# Nanobody substitutions against an antibiotic biosynthesis monooxygenase

Target, antibiotic biosynthesis monooxygenase from Micrococcaceae: MILEHARFTIHPGQEQAFEDAYQRLRGTLLQAPGCRSAQLHRSAEHEGVYLLWVGWDTVAHHTDHFPETDQGKEVIATFAPFLAGADVNHFDAEPL

Starting nanobody, numbered sequentially rather than by an antibody scheme: QVKLQQSGGGLVQPGGSLRLSCAASESISGIHVLGWYRQAPGNQRELVATITQDGATIYADSVKGRFTISRDNAKNTVYLQMNNLEPGDTAVYYCNLRIFDGLLNFEEYWGQGTQVTVSS

This is the structural model for those sequences.
């Protein structure tokens, strides 16, 4: 089990539209092979900054398979125009 | 290396119209976003409009209903039709291209900038 940690910066003024788009796409993301959970959080410090946490069976389910799935293509194409920036990393889900 | 060449712009009276063009040096495949940004003196660069490979658009609230972004894929060109121009639209306008990978990383390219001045 792997946690995807995706920090998004959204174009100013597009925050609500991005949140609405995520709510519509959450089900699609959860249907992707190997996806187990998805949570989107607003930054407490910085307006327009978000953290998306996604649970995956393996890193390869996200990095190699997801972009080639119908679900992945839809999610990526929907989020891309909202992004001023993104920083995506992966962590072991099991706590130390 | 994609290059973006802008054209259009100039001086116009309030209520006037201009069309900006931006030609990419090659065709662009995959998930990408073409867009227009603007920067007035003393301000940060701000989003004006974007258009995706599938034709989906986003507009800043300040230009909704007045500006229209469009693209011609055969010419690798994106356009900004600016109608009912106001003095507040005075800025340097920049064309932008972002090409995304499957992890939402992107490479980014900028045009050279085009001055638009709206004054009576």
């Amino acid at each position: 089990m792997i946690l995807e940690h995706a920090r998004f910066t959204i174009h100013p003024g597009q925050e609500q539209a991005f949140e609405d788009a995520y709510q519509r796409l959450r089900g699609t993301l959860l249907q992707a092979p190997g996806c187990r959970s998805a949570q989107l959080h607003r930054s407490a410090e910085h307006e327009g900054v978000y953290l998306l946490w996604v649970g995956w069976d393996t890193v390869a389910h996200h990095t190699d398979h997801f972009p080639e799935t119908d679900q992945g293509k839809e999610v990526i194409a929907t989020f891309a125009p909202f992004l001023a920036g993104a920083d995506v990393n992966h962590f072991d889900a099991e706590p130390l | 290396q994609v290059k973006l060449q802008q054209s259009g712009g100039g001086l116009v009276q309030p209520g006037g119209s201009l069309r900006l063009s931006c030609a990419a040096s090659e065709s662009i495949s995959g998930i990408h976003v073409l867009g227009w940004y603007r920067q007035a003196p003393g301000n940060q660069r701000e989003l004006v409009a974007t258009i995706t490979q599938d034709g989906a658009t986003i507009y800043a609230d300040s230009v909704k209903g007045r500006f229209t972004i469009s693209r011609d894929n055969a010419k690798n060109t994106v356009y900004l039709q600016m109608n009912n121009l106001e003095p507040g639209d005075t800025a340097v306008y920049y064309c932008n291209l972002r090409i995304f990978d499957g992890l939402l990383n992107f490479e980014e390219y900028w045009g050279q900038g085009t001055q638009v001045t709206v004054s009576s």

All structures and effects on binding were computed, and none was measured.

## CDR1 and the hydrophobic part of CDR3

The first candidate carried I31V in CDR1 and L104I in CDR3, and its predicted binding was weaker than that of its parent, the starting nanobody. V31 still lay against target helix residues I76 and A77. Binder L104 had nestled among target F8, I76, F79, A80 and L83, whereas isoleucine kept F8 and L83 but traded the helix contacts for A86 and V88. Binder R98 also lost its hydrogen bond to the target A84 backbone. Branching close to the backbone may have suited this hydrophobic pocket poorly.

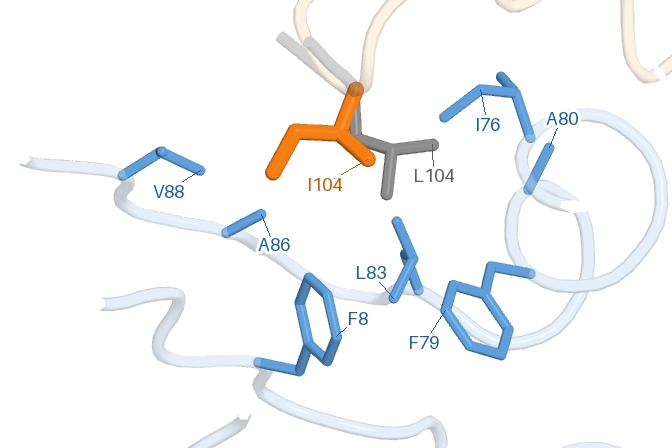
L104I among target F8, I76, F79, A80, L83, A86 and V88, with the old side chain in gray, the new one in orange and target residues in blue. In every panel, a dashed line is a polar contact in that particular model; the text follows the consensus of the predictions, so the two can differ.

Pairing S29F with I31V, both in CDR1, weakened predicted binding. Position 29 made no lasting contact as serine or phenylalanine, and V31 lost touch with target I76 and A77. The added ring thus found no partner and may have disturbed the loop.

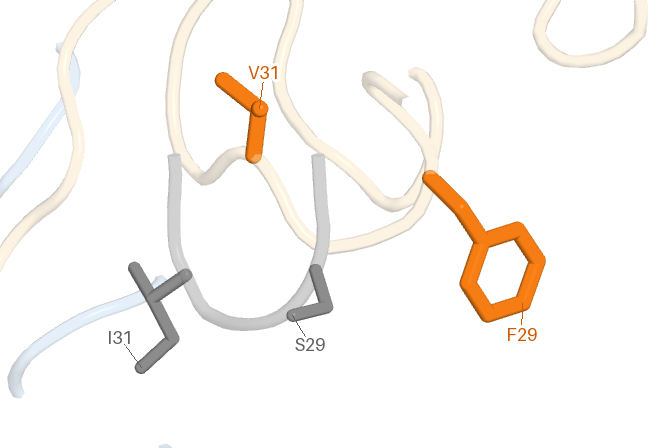
I31V and S29F, with the old binder laid onto the new pose and no target residue near enough to draw.

I31V alone left predicted binding about the same, and the parent was retained. The shorter side chain kept target I76 and gave up A77. This tolerance suggested that L104I and S29F were the likelier causes of the preceding losses.

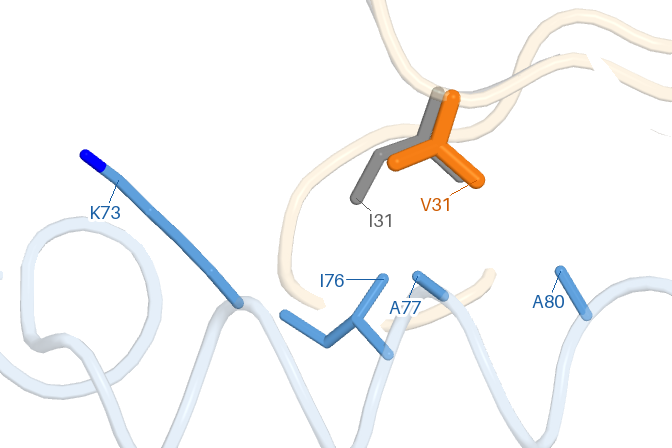
I31V near target K73, I76, A77 and A80.

## CDR2 and the flanks of CDR3

With I58M in CDR2 and N105R in CDR3, predicted binding was stronger, and this candidate became the parent. Methionine rested against target Q14, P81 and F82, as isoleucine had. N105 had made no stable contact, but arginine donated a hydrogen bond to the backbone of target strand residue V88. Its longer reach was a plausible source of the gain, although neither substitution was tested alone.

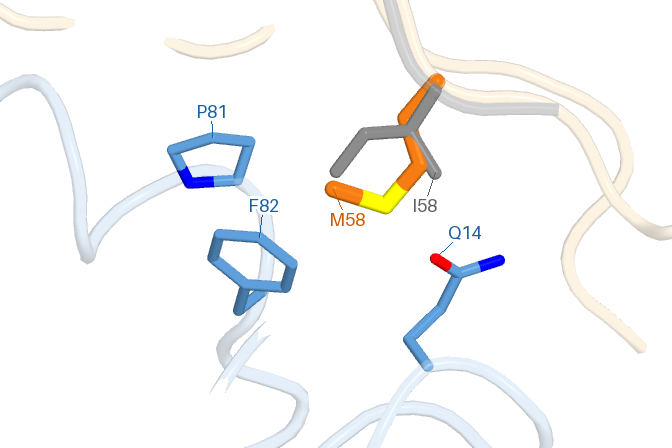
I58M beside target Q14, P81 and F82.

R98H, in CDR3, made predicted binding much weaker. Arginine had hydrogen-bonded to the target L83 backbone. Histidine bonded to the backbones of both L83 and A80, but the pose shifted: the binder framework gained contacts with target P81 and G13, while CDR1 lost its side-chain contacts with I76, A77 and P81. The short, rigid ring may have reached its partners only at the expense of the wider fit.

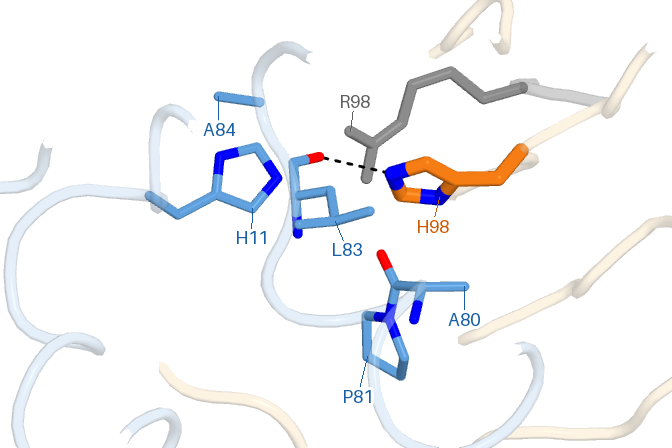
R98H near target H11, A80, P81, L83 and A84.

## Loops facing the target helices

Predicted binding was essentially unchanged by L103T in CDR3, which was not carried forward at this point. Threonine met target H62 and T63 just as leucine had. Binder R105 and F106 added contacts with target V88 and A86, respectively, while binder I31 lost A77. These polar helix residues apparently did not require a large hydrophobic partner.

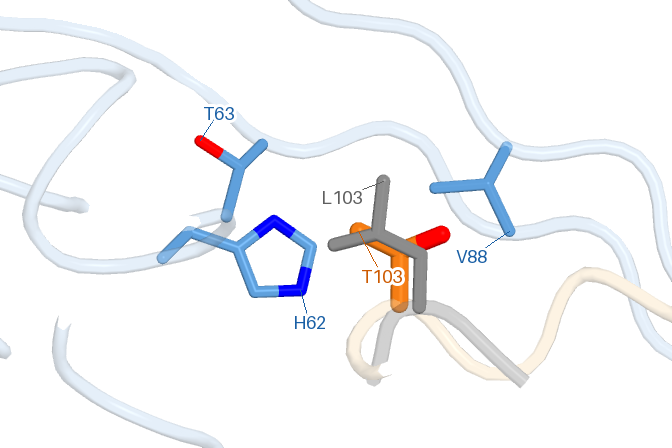
L103T with target H62, T63 and V88.

A candidate combining L103I, L104M and F106L in CDR3 showed far weaker predicted binding. I103 preserved the contacts with target H62 and T63, but M104 lost A80 from its pocket, and L106 reached only G85 where phenylalanine had also covered A84. Binder I31 and T52 lost target A77 and P81, respectively, and a new hydrogen bond from binder Y37 to target H11 did not compensate. Side-chain shape seemed to matter beyond hydrophobicity, though no single substitution could be blamed.

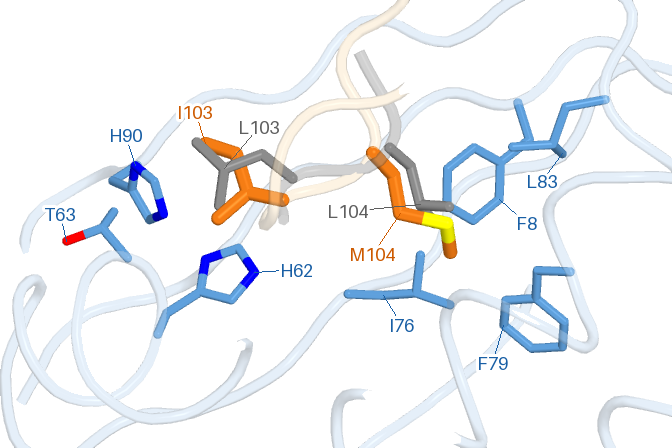
L104M and L103I with target F8, H62, T63, I76, F79, L83 and H90.

I31N had little effect on predicted binding, and the parent stood. Isoleucine had leaned on target I76 and A77, whereas asparagine only grazed I76. That a polar residue could replace it suggested that this CDR1 contact contributed little.

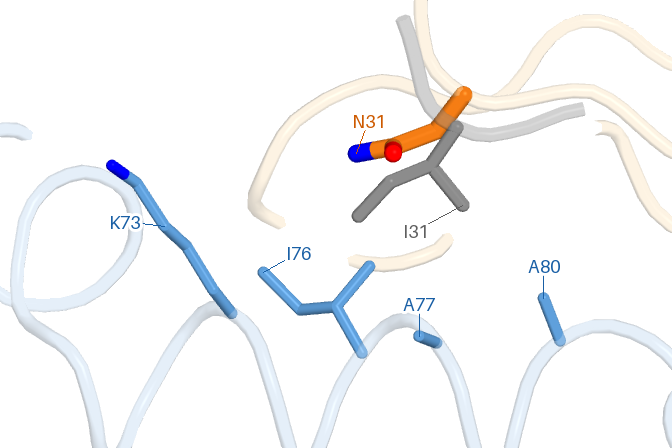
I31N near target K73, I76, A77 and A80.

T52L in CDR2, together with L103F and L104I, gave much weaker predicted binding. In the parent, T52 had touched target P81, L103 had met H62 and T63, and L104 had occupied the hydrophobic pocket. The candidate could not be placed reliably on the target, so its contacts offered no explanation.

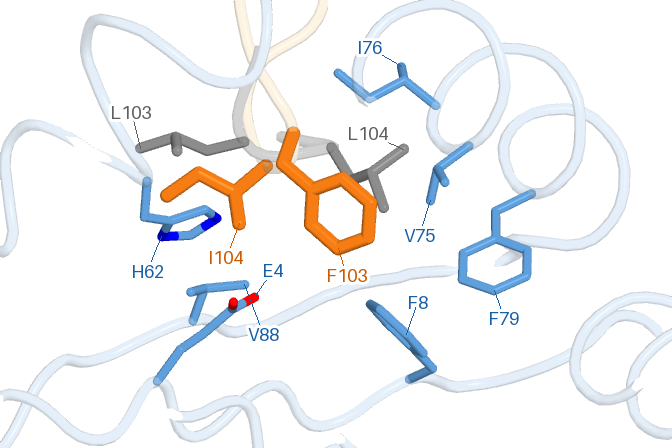
L104I and L103F with target E4, F8, H62, V75, I76, F79 and V88.

Predicted binding was weaker with L104M and F106I. Methionine retained target I76, F79 and L83 but lost F8 and A80, and I106 kept G85 but lost A84. An unbranched chain may have filled the pocket less snugly than leucine, and an aliphatic residue may have covered the strand less well than a flat ring. The two effects were not separated.

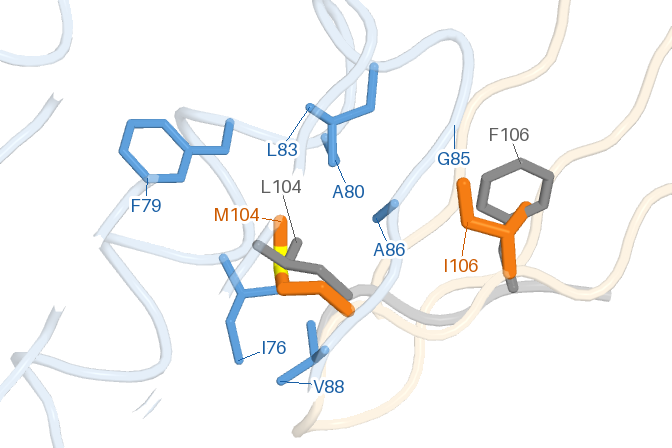
L104M and F106I with target I76, F79, A80, L83, G85, A86 and V88.

## CDR3 around positions 98 to 102

The R98N and D101F candidate had far weaker predicted binding. Asparagine lost arginine's hydrogen bond to target L83 and formed no persistent contact, while position 101 exchanged a marginal contact with target I76 for one with P67. The pose shifted, with binder L103 leaving target H62 and T63 for F8, I76 and F79, and binder L104 losing F8. Either substitution could have caused this rearrangement.

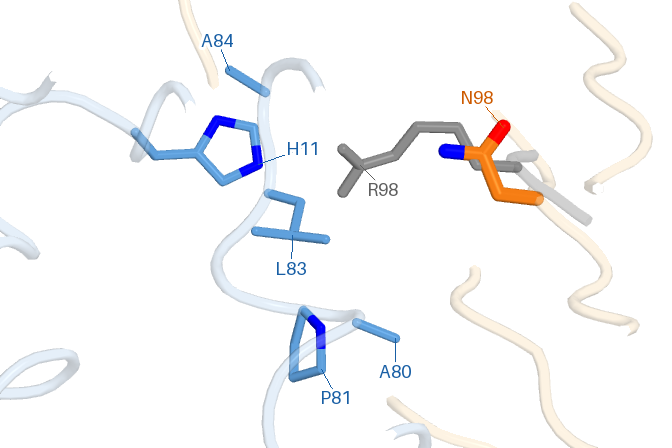
R98N near target H11, A80, P81, L83 and A84.

R98K strengthened predicted binding and was carried into the new parent. Lysine gave up the hydrogen bond to the target L83 backbone and only brushed H11, L83 and A84, while binder I31 lost target A77. The contacts did not explain the gain. Set beside histidine and asparagine, the result suggested that a long, flexible, positively charged side chain mattered more here than the hydrogen bond.

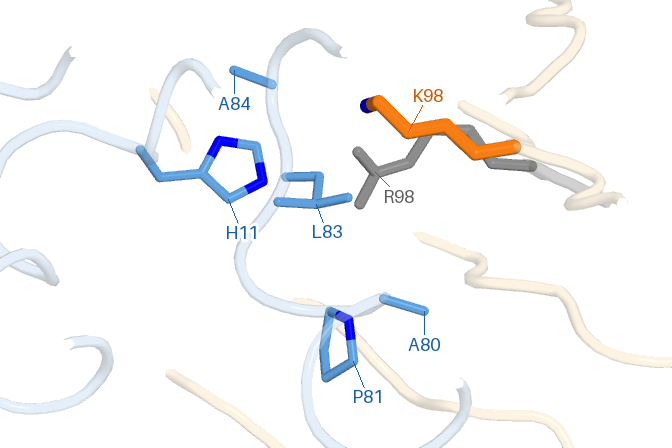
R98K near target H11, A80, P81, L83 and A84.

When Y59F in CDR2 was combined with G102Q and F106L, predicted binding was much weaker. F59 kept the hydrogen bond to target Q14, which used the binder backbone and so needed no hydroxyl. G102 had only skimmed target P67 and I76, whereas glutamine settled against P67. L106 again lost target A84, which binder K98 now contacted, and binder V33 lost target P81. Removing either the glycine or the ring at 106 could have been costly.

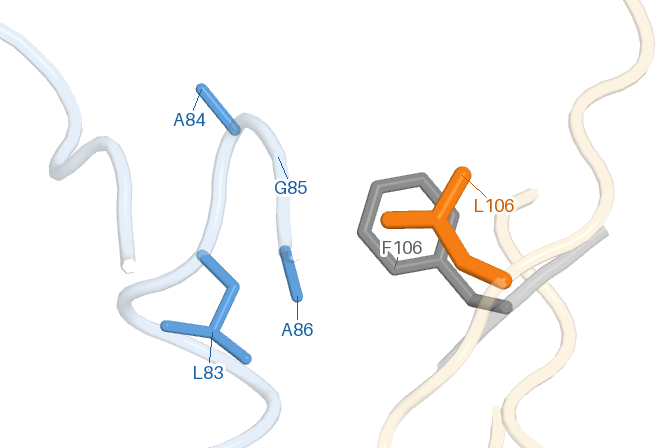
F106L beside target L83, A84, G85 and A86.

G102R by itself led to weaker predicted binding. Arginine replaced glycine's slight contacts with firmer packing against target P67 and a salt bridge to E68, but binder T52 lost target P81. Glycine permits backbone conformations that are unfavorable for other residues, and that freedom may have been worth more to the loop than the new charge pair.

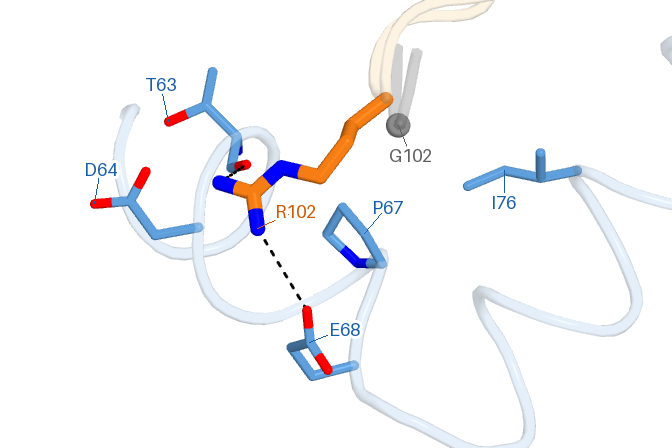
G102R with target T63, D64, P67, E68 and I76.

For K98F, G102S and L104F together, predicted binding was far weaker. The candidate replaced the lightly contacting lysine and glycine and put a bulkier ring in place of the pocket leucine. Its position on the target was too uncertain to interpret contacts or single out a cause.

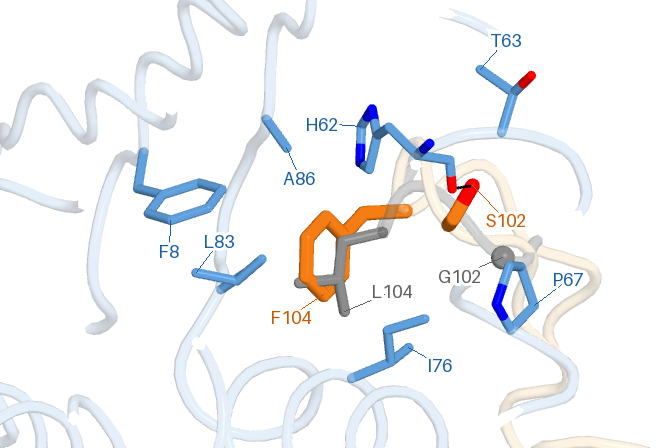
L104F and G102S with target F8, H62, T63, P67, I76, L83 and A86.

## Periphery and center of the interface

Combining I31V, L103T and E107T yielded stronger predicted binding, and all three passed into the parent. V31 still touched target I76, T103 still met H62 and T63, and CDR3 position 107 had no regular partner before or after. The contacts therefore left the gain unexplained. I31V and L103T had each been neutral in earlier parents, so removal of the negative charge at 107 may have helped, but E107T was never isolated.

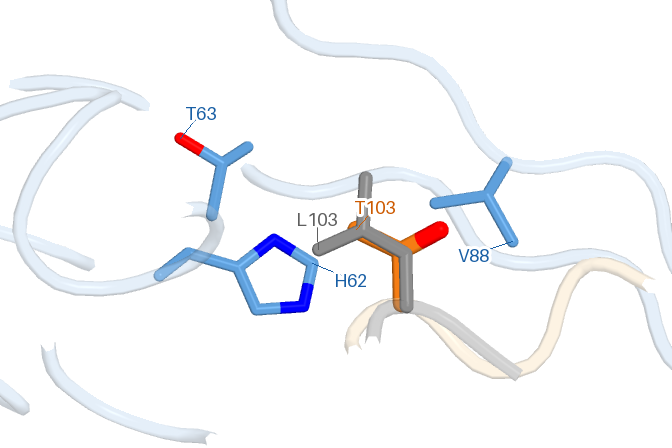
L103T with target H62, T63 and V88.

L104Q resulted in much weaker predicted binding. Glutamine remained among target F8, I76, F79 and L83, losing only A80. Burying a polar amide among these nonpolar side chains probably cost hydrogen bonds to water that the pocket could not replace.

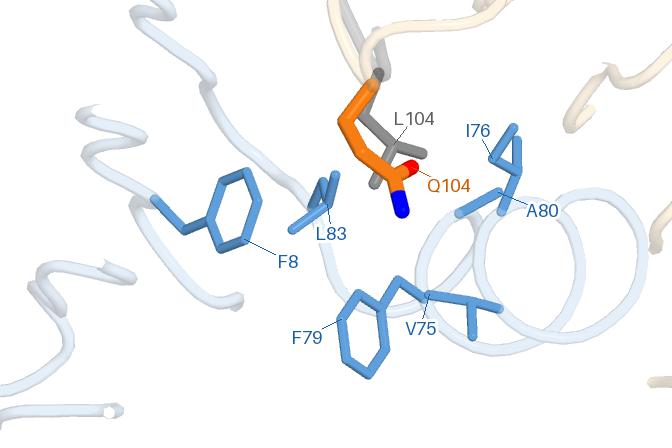
L104Q among target F8, V75, I76, F79, A80 and L83.

With D101Y, predicted binding was far weaker. Aspartate had only grazed target I76, and tyrosine found no stable partner. Elsewhere, binder T52 lost target P81, binder L104 lost A80, and the hydrogen bond from the binder Y59 backbone to target Q14 disappeared, although binder Y37 gained one to H11. These scattered changes suggested that D101 acted indirectly, perhaps by supporting the shape of CDR3.

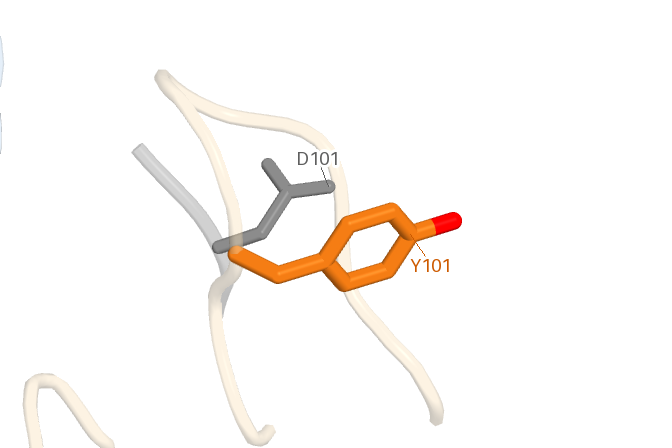
D101Y, with no target residue near enough to draw.

## Features favored by the target

The best design carried I31V, I58M, R98K, L103T, N105R and E107T. Its predicted binding was far stronger than that of the starting nanobody, and its interface was modelled with confidence.

Final nanobody: QVKLQQSGGGLVQPGGSLRLSCAASESISGVHVLGWYRQAPGNQRELVATITQDGATMYADSVKGRFTISRDNAKNTVYLQMNNLEPGDTAVYYCNLKIFDGTLRFTEYWGQGTQVTVSS

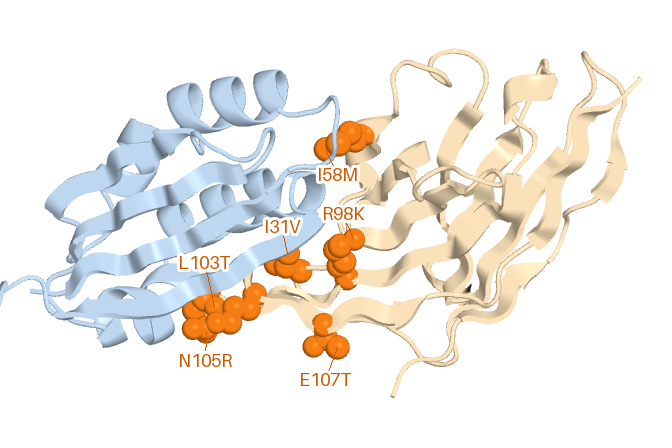
The whole final complex, with the target in pale blue, the binder in pale orange and side chains that differ from the start as orange spheres.

The predictions favored leucine at binder position 104, seated among target F8, I76, F79, A80 and L83. Every candidate that replaced it lost ground, although only glutamine was tested alone. They also favored keeping the ring of F106 over target A84, G85 and A86, on evidence from combined substitutions. Binder R105, reaching the target V88 backbone, and M58, against target Q14, P81 and F82, were favored as a pair.

The remaining contacts came from binder residues that were varied little or not at all: V33 and T52 at target P81, F100 at A80 and L83, Y37 and L47 at H11, and the Y59 backbone at Q14. Binder positions 31 and 103 tolerated smaller or polar side chains, and threonine at 107 was part of a favored combination.

At binder position 98, the predictions preferred a long cationic side chain, lysine above arginine, and disfavored histidine. They argued for keeping D101 and G102 despite their slight contacts, and against a polar residue at 104 or added bulk at 29, 101 or 102. A new hydrogen bond or salt bridge did not ensure stronger predicted binding when contacts elsewhere were lost.